Researcher: The target is the Salibacter tRNA threonylcarbamoyladenosine biosynthesis protein TsaE: MSVDSTIKEDDLPGFVEETILPLRSDHNVFAFYGDLGAGKTTLIKEICHQLGIEKADVNSPTFALVNEYDNGKVYHFDFYRLEDETEAYDIGFEEYLDSGNLCLIEWPERIENLLPADTVKIVIQHCNFEERNYKVTGT

The starting nanobody, numbered sequentially, is: QVQLQESGGGLVEAGGSLRLSCLGSGLVSSLYIMGWFRQAPGKEREFVASIFLREGTANYADSVKGRFTISRDNAKNTVYLQMSSLKPEDTAVYYCAGRDYDDNKVWGQGTQVTVSS

Here is the predicted structure of the unmutated complex.
């Protein structure tokens, strides 16, 4: 199943509640595609917020590669600065993927070969100041 | 930090023109999109126009298409709103806004535009 929706900023919480979070019943790995500024971190903050994690505590771990929230129940990755897939192996990325916990991955292009086949892929594009397009696939 | 300062507002007769300016200062390179919003008394703030600073792609609210033009001068850290064929219903405080790459919004203080009949 795939979704292609243009969403106003104010409607993002409803989109996450109705479309994104239900996918967790069958998926634990979510990959977020989009240019710098497209809204990947904003979507991740909303997802985390609906899981009980304060938005202020959610930041892209561009240098650390991974942040952990909710006592290890949520892992947030940012591979923007990754030079080689071996760096992902060095932090134990496959162990995170196999944990069964939620994995939220920014800049997954750098580790495309490591993604599970059932990864939910979300492509985000800014349409204008208030609207973004979300394409959800990989089911 | 980024700060935005609007200028160019004022009183104009219906059918007239005004050009608003929005000067960015501070870490302006952190912004990827800027735009204009307006708020009339007793109404919600509404989108007017936006421009992606790198590509220059502009978007407009239907109510202003064909009458307003947004443009940018990246060397001057300035975004402009050229308003033509002004109507009394365009009367509002106009706010400049920007989004940085972390998707934080920044707002200017606003400039009053009053269109008299």
């Amino acid at each position: 199943m795939s979704v292609d929706s243009t969403i106003k900023e104010d409607d993002l919480p409803g989109f996450v509640e109705e479309t994104i979070l239900p996918l967790r019943s069958d998926h634990n790995v979510f990959a977020f595609y989009g240019d710098l500024g497209a809204g990947k971190t904003t979507l991740i903050k909303e997802i985390c917020h609906q899981l009980g994690i304060e938005k202020a505590d959610v930041n892209s771990p561009t240098f650390a590669l991974v942040n952990e929230y909710d006592n290890g129940k949520v892992y947030h990755f940012d591979f923007y600065r990754l030079e080689d897939e071996t760096e992902a192996y060095d932090i134990g990325f496959e162990e995170y993927l196999d944990s069964g916990n939620l994995c939220l991955i920014e800049w997954p292009e750098r580790i495309e070969n490591l993604l599970p086949a059932d990864t939910v892929k979300i492509v985000i594009q800014h349409c204008n100041f208030e609207e973004r397009n979300y394409k959800v696939t990989g089911t | 930090q980024v700060q935005l300062q609007e200028s160019g507002g004022g009183l104009v007769e219906a059918g007239g023109s005004l050009r608003l300016s929005c000067l960015g200062s501070g870490l302006v390179s952190s912004l990827y999109i800027m735009g204009w919003f307006r708020q009339a008394p007793g109404k919600e703030r509404e989108f007017v126009a936006s421009i992606f600073l790198r590509e220059g792609t502009a978007n407009y609210a239907d109510s202003v298409k064909g009458r307003f033009t947004i443009s940018r001068d990246n060397a001057k850290n300035t975004v402009y709103l050229q308003m033509s064929s002004l109507k009394p219903e365009d009367t509002a405080v106009y706010y400049c806004a920007g989004r940085d790459y972390d998707d934080n919004k920044v707002w200017g203080q606003g400039t009053q535009v009053t269109v008299s009949s």

Modeller: All structures and changes in binding here are predicted, not measured.

Researcher: Is I33T with Y101R something I'd regret ordering, binding-wise?

Modeller: Probably; predicted binding gets far worse. In the starting design, I33 in CDR1 rests against target F129, and Y101 in CDR3 against target L36. The candidate has no reliable placement on the target. Putting polar groups at these hydrophobic contacts may be the cause, but the two effects can't be separated here.

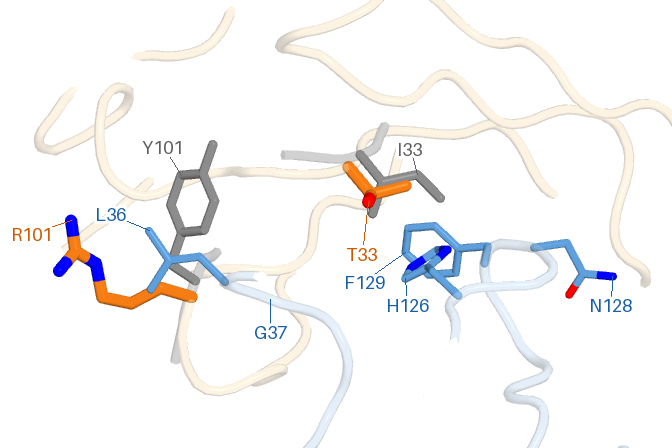
Y101R and I33T near target L36 and F129, with old side chains gray, new ones orange and target residues blue. Each close-up shows one of several predicted models, with close polar atoms joined by dashes; the discussion ignores those that don't recur across predictions.

Researcher: Does I33V alone bring about stronger binding than the start?

Modeller: No, predicted binding weakens. Valine still meets target F129, but being a carbon shorter, it probably covers the ring less fully.

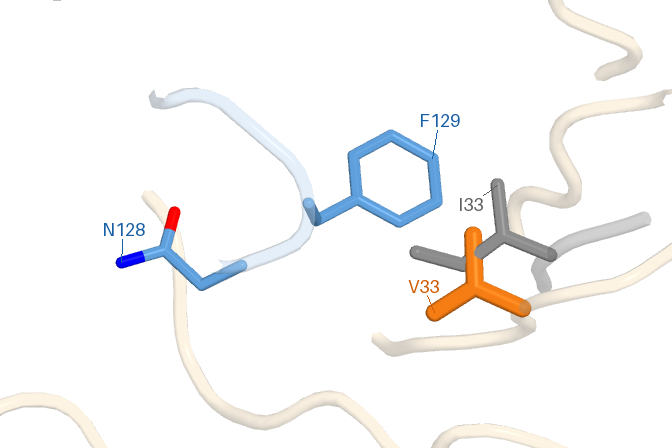
I33V beside target N128 and F129.

Researcher: Characterise the effect of S50F with Y101M.

Modeller: Very unfavourable: modelled binding suffers badly, and no dependable pose emerges. Binder S50, in CDR2, lies against target F129, where an added ring might not fit. Methionine also replaces the aromatic side chain facing target L36, so either change could be responsible.

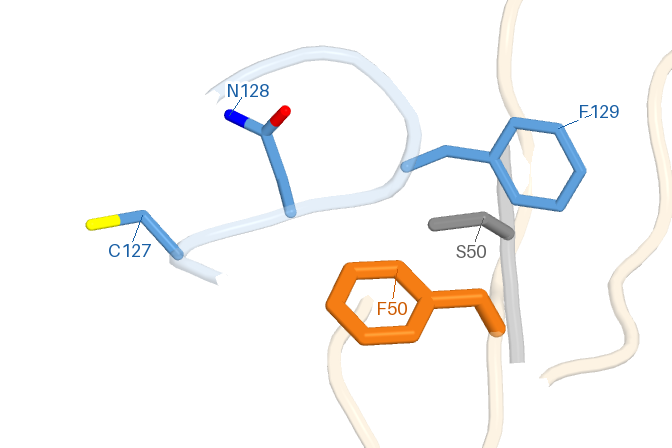
S50F with target C127, N128 and F129.

Researcher: Would you expect R99K with D103E, both in CDR3, to destabilise the complex?

Modeller: Yes, it is likely destabilised. Lysine keeps arginine's salt bridge to target E9, along with its packing and backbone hydrogen bond at target F129. Glutamate keeps aspartate's salt bridge to target R132, but loses the hydrogen bond to target T42 and comes near the negative E9. That suggests the longer acid fits poorly, though lysine may contribute.

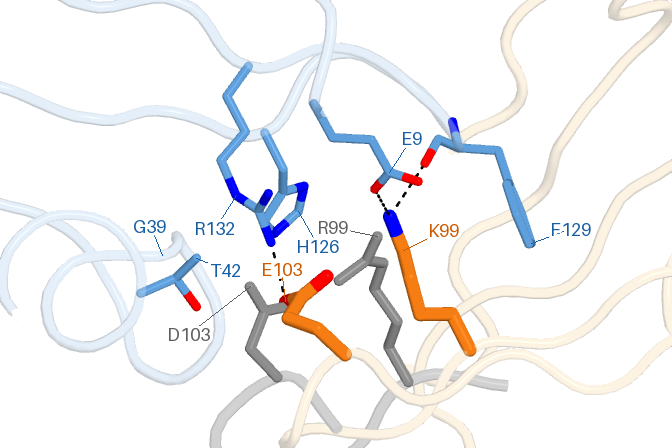
R99K and D103E among target E9, T42, F129 and R132.

Researcher: Is the nanobody a worse binder after N59A?

Modeller: No, it is predicted to bind better, and becomes the incumbent. This CDR2 position gives up a hydrogen bond to the backbone of target C127 while staying against target N128. Framework F37 also loses touch with target E130. Those losses don't explain a gain; perhaps a small side chain lets the surfaces settle together.

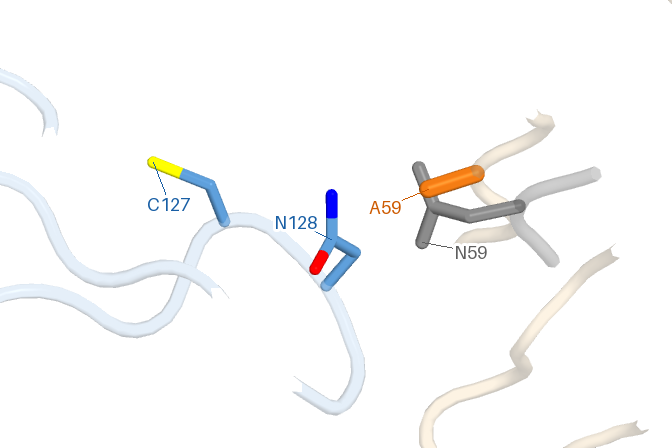
N59A beside target C127 and N128.

Researcher: With A59 in place, would I regret ordering Y101F with D103R?

Modeller: Probably; computed binding is far worse, with no trustworthy pose. Position 101 loses only its hydroxyl beside target L36. The charge reversal seems more disruptive, since binder D103 bonds to target T42 and pairs with target R132, which would repel another arginine. Neither change is isolated, however.

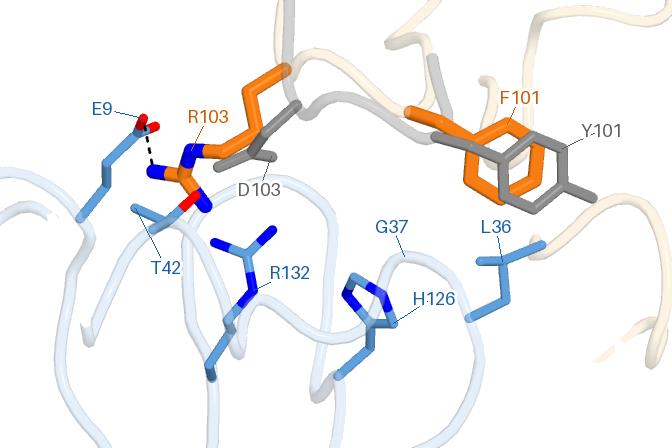
D103R and Y101F near target L36, T42 and R132.

Researcher: Does I33V strengthen binding on this new background?

Modeller: No, predicted binding weakens again. The incumbent's I33 reaches both N128 and F129 on the target, while valine reaches only F129. Binder F37 regains target E130, apparently without compensating.

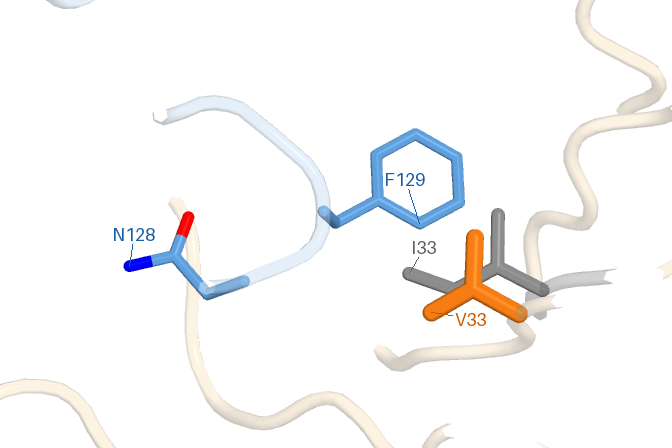
I33V with target N128 and F129.

Researcher: Characterise the effect of I33T by itself.

Modeller: Strongly unfavourable: predicted binding falls a long way. Threonine, like valine, keeps target F129 and loses N128. The two are similar in shape, so the heavier penalty probably comes from placing a hydroxyl against a nonpolar ring. This change could account for much of the first candidate's loss.

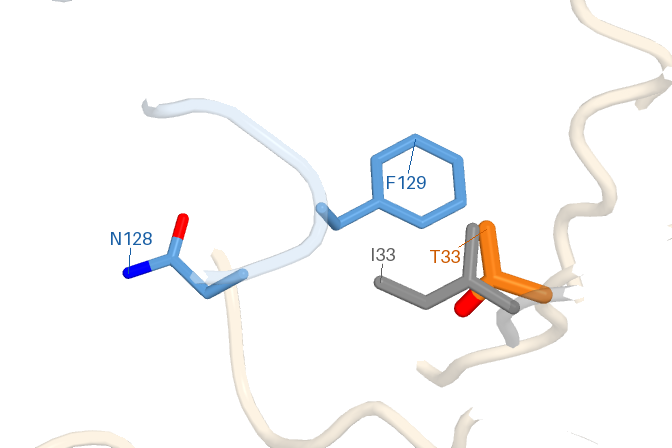
I33T next to target N128 and F129.

Researcher: Would you expect M34T, in CDR1, to destabilise the complex?

Modeller: No, stability likely stays about the same. Methionine and threonine both merely graze target F129, so little at the interface changes. The incumbent keeps M34.

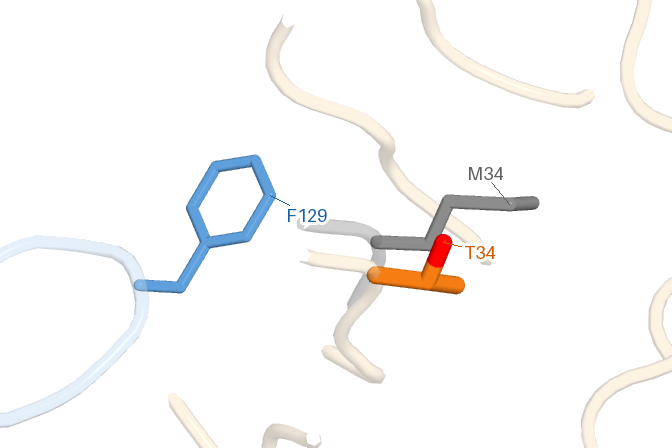
M34T near target F129.

Researcher: Is it a worse binder after A59Y?

Modeller: Yes, it is expected to bind worse. Tyrosine adds target C127 to alanine's contact with N128, and binder F37 meets target E130 again. However, the incumbent's hydrogen bond from binder S50 to the target's F129 backbone disappears. Since alanine beats both asparagine and tyrosine, I infer that this spot has little room.

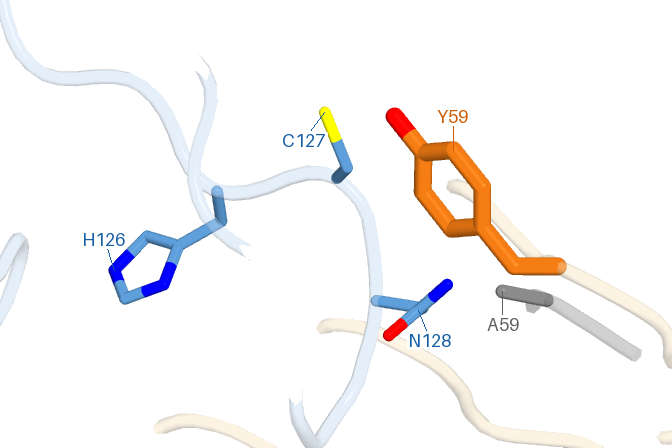
A59Y alongside target H126, C127 and N128.

Researcher: Would I regret ordering I33V and M34T together?

Modeller: Probably; modelled binding gets worse. Valine again loses target N128, and threonine only brushes F129. Binder F52 gains target C127 and N128, and F37 gains target E130, yet the result resembles I33V alone, which points to the valine.

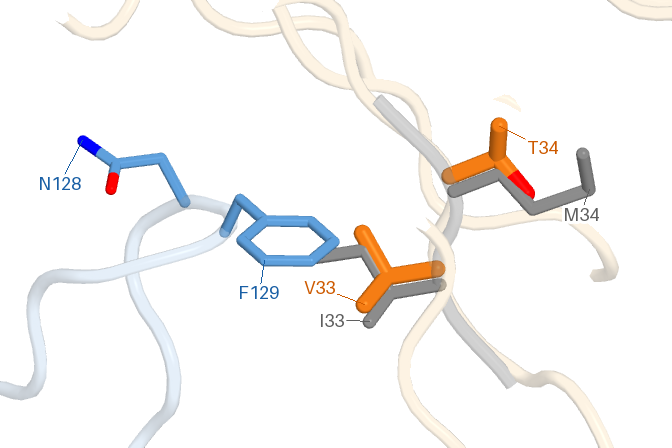
I33V and M34T with target N128 and F129.

Researcher: Does S30D with K105S give stronger binding than the incumbent?

Modeller: No, predicted binding weakens. Position 30, in CDR1, has no lasting contact with the target either way. K105, in CDR3, forms a salt bridge with target E9 and lies against F129, whereas serine loses the bridge and hardly reaches the ring. That is the likelier cause, although the changes come as a pair.

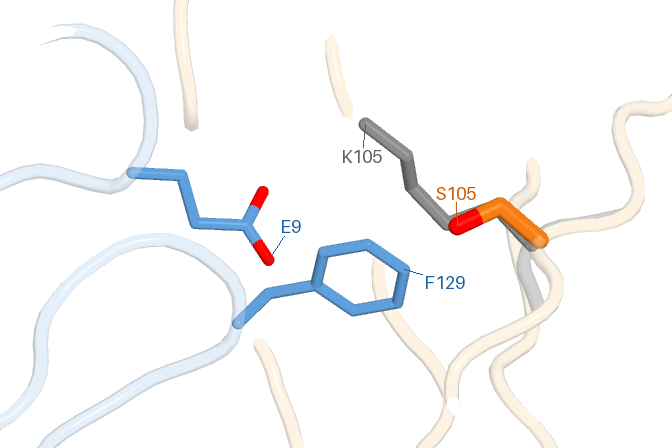
K105S beside target E9 and F129.

Researcher: Characterise the effect of Y32N with M34T.

Modeller: Very favourable: predicted binding improves greatly, making this the incumbent. Y32, in CDR1, packs against target G37 and H126, hydrogen bonding to H126 and the G37 backbone. Asparagine only skims them, and position 34 still just grazes target F129. Meanwhile, binder F37 gains target E130 and F52 gains target C127.

Those gains also appear in a weaker candidate, so the contacts don't explain the result. M34T alone is neutral, which suggests Y32N matters most, though it may need its partner. Possibly the bulky tyrosine hinders a better overall fit.

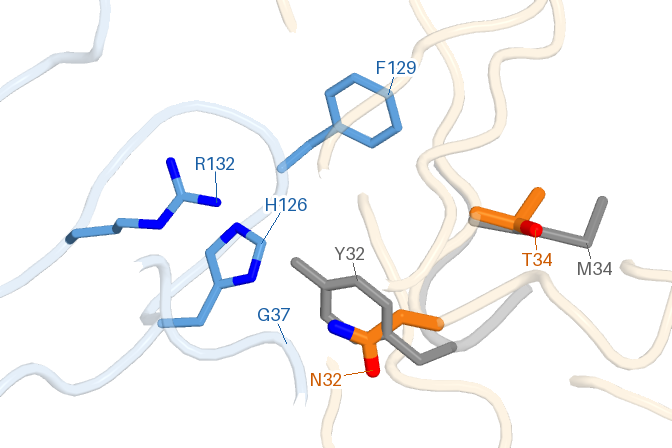
Y32N and M34T near target G37, H126 and F129.

Researcher: Would you expect adding A97T to destabilise the complex?

Modeller: Yes, it is likely destabilised. Alanine at this CDR3 position sits against target F129, and so does threonine. The contact survives, but a branched, polar side chain may suit that space less well than a methyl group.

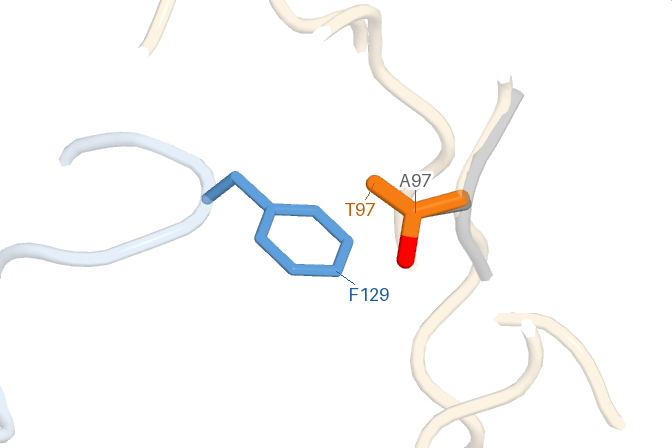
A97T against target F129.

Researcher: Is it a worse binder after A97W with G98L?

Modeller: Yes, far worse by prediction, with no convincing pose. Binder A97 touches target F129 and G98 lies at the edge of contact, so enlarging both could crowd it out. Replacing glycine might also distort CDR3. Their separate contributions are unknown.

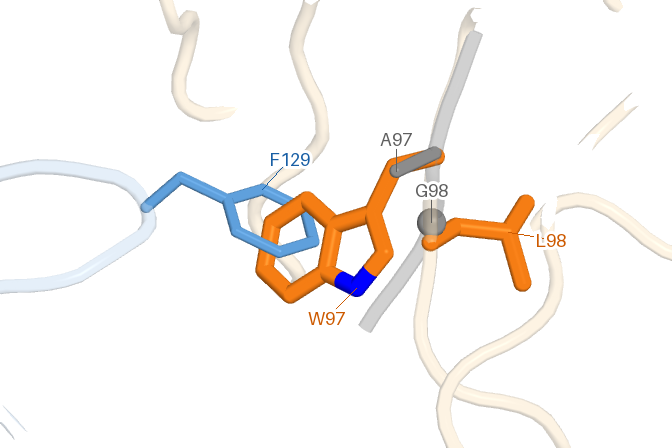
A97W and G98L, laid onto the incumbent's pose, with target F129.

Researcher: Which design comes out best overall?

Modeller: The one carrying Y32N, M34T and N59A, which has a confidently modelled interface and is predicted to bind far better than the start: QVQLQESGGGLVEAGGSLRLSCLGSGLVSSLNITGWFRQAPGKEREFVASIFLREGTAAYADSVKGRFTISRDNAKNTVYLQMSSLKPEDTAVYYCAGRDYDDNKVWGQGTQVTVSS

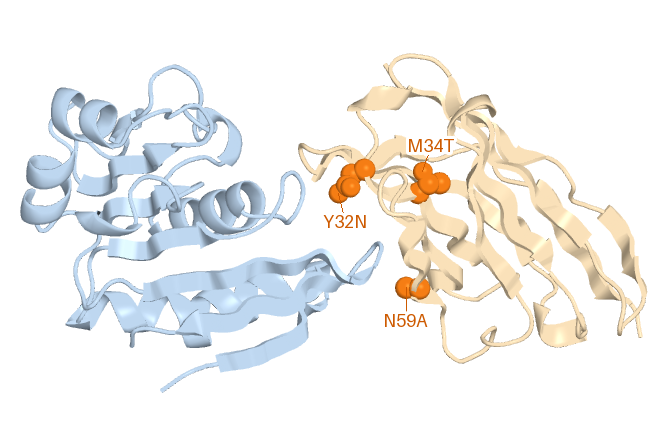
The whole final complex, with the target pale blue, the binder pale orange and side chains that differ from the start as orange spheres.

Researcher: What does this target want from a binder?

Modeller: The predictions favour a close-fitting pocket around the target's loop residue F129, lined by binder I33, F37, F47, S50, A97, R99 and K105. Position 33 does best with isoleucine's hydrophobic reach, and 97 with small, nonpolar alanine. S50 supplies a hydrogen bond to the F129 backbone.

Around that pocket, they favour keeping positive R99 and K105 facing target E9, and the short acid D103 facing target T42 and R132, though the evidence comes from paired changes. Binder Y101 covers target L36 and F52 covers target H126 and C127, but neither is varied alone. Alanine is preferred at 59, and asparagine at 32 when accompanied by T34, even though both sacrifice hydrogen bonds.

The changes to avoid, on these predictions, are a shorter or polar residue at 33, bulk at 59 or beside F129, and disruption of the CDR3 charge pairs.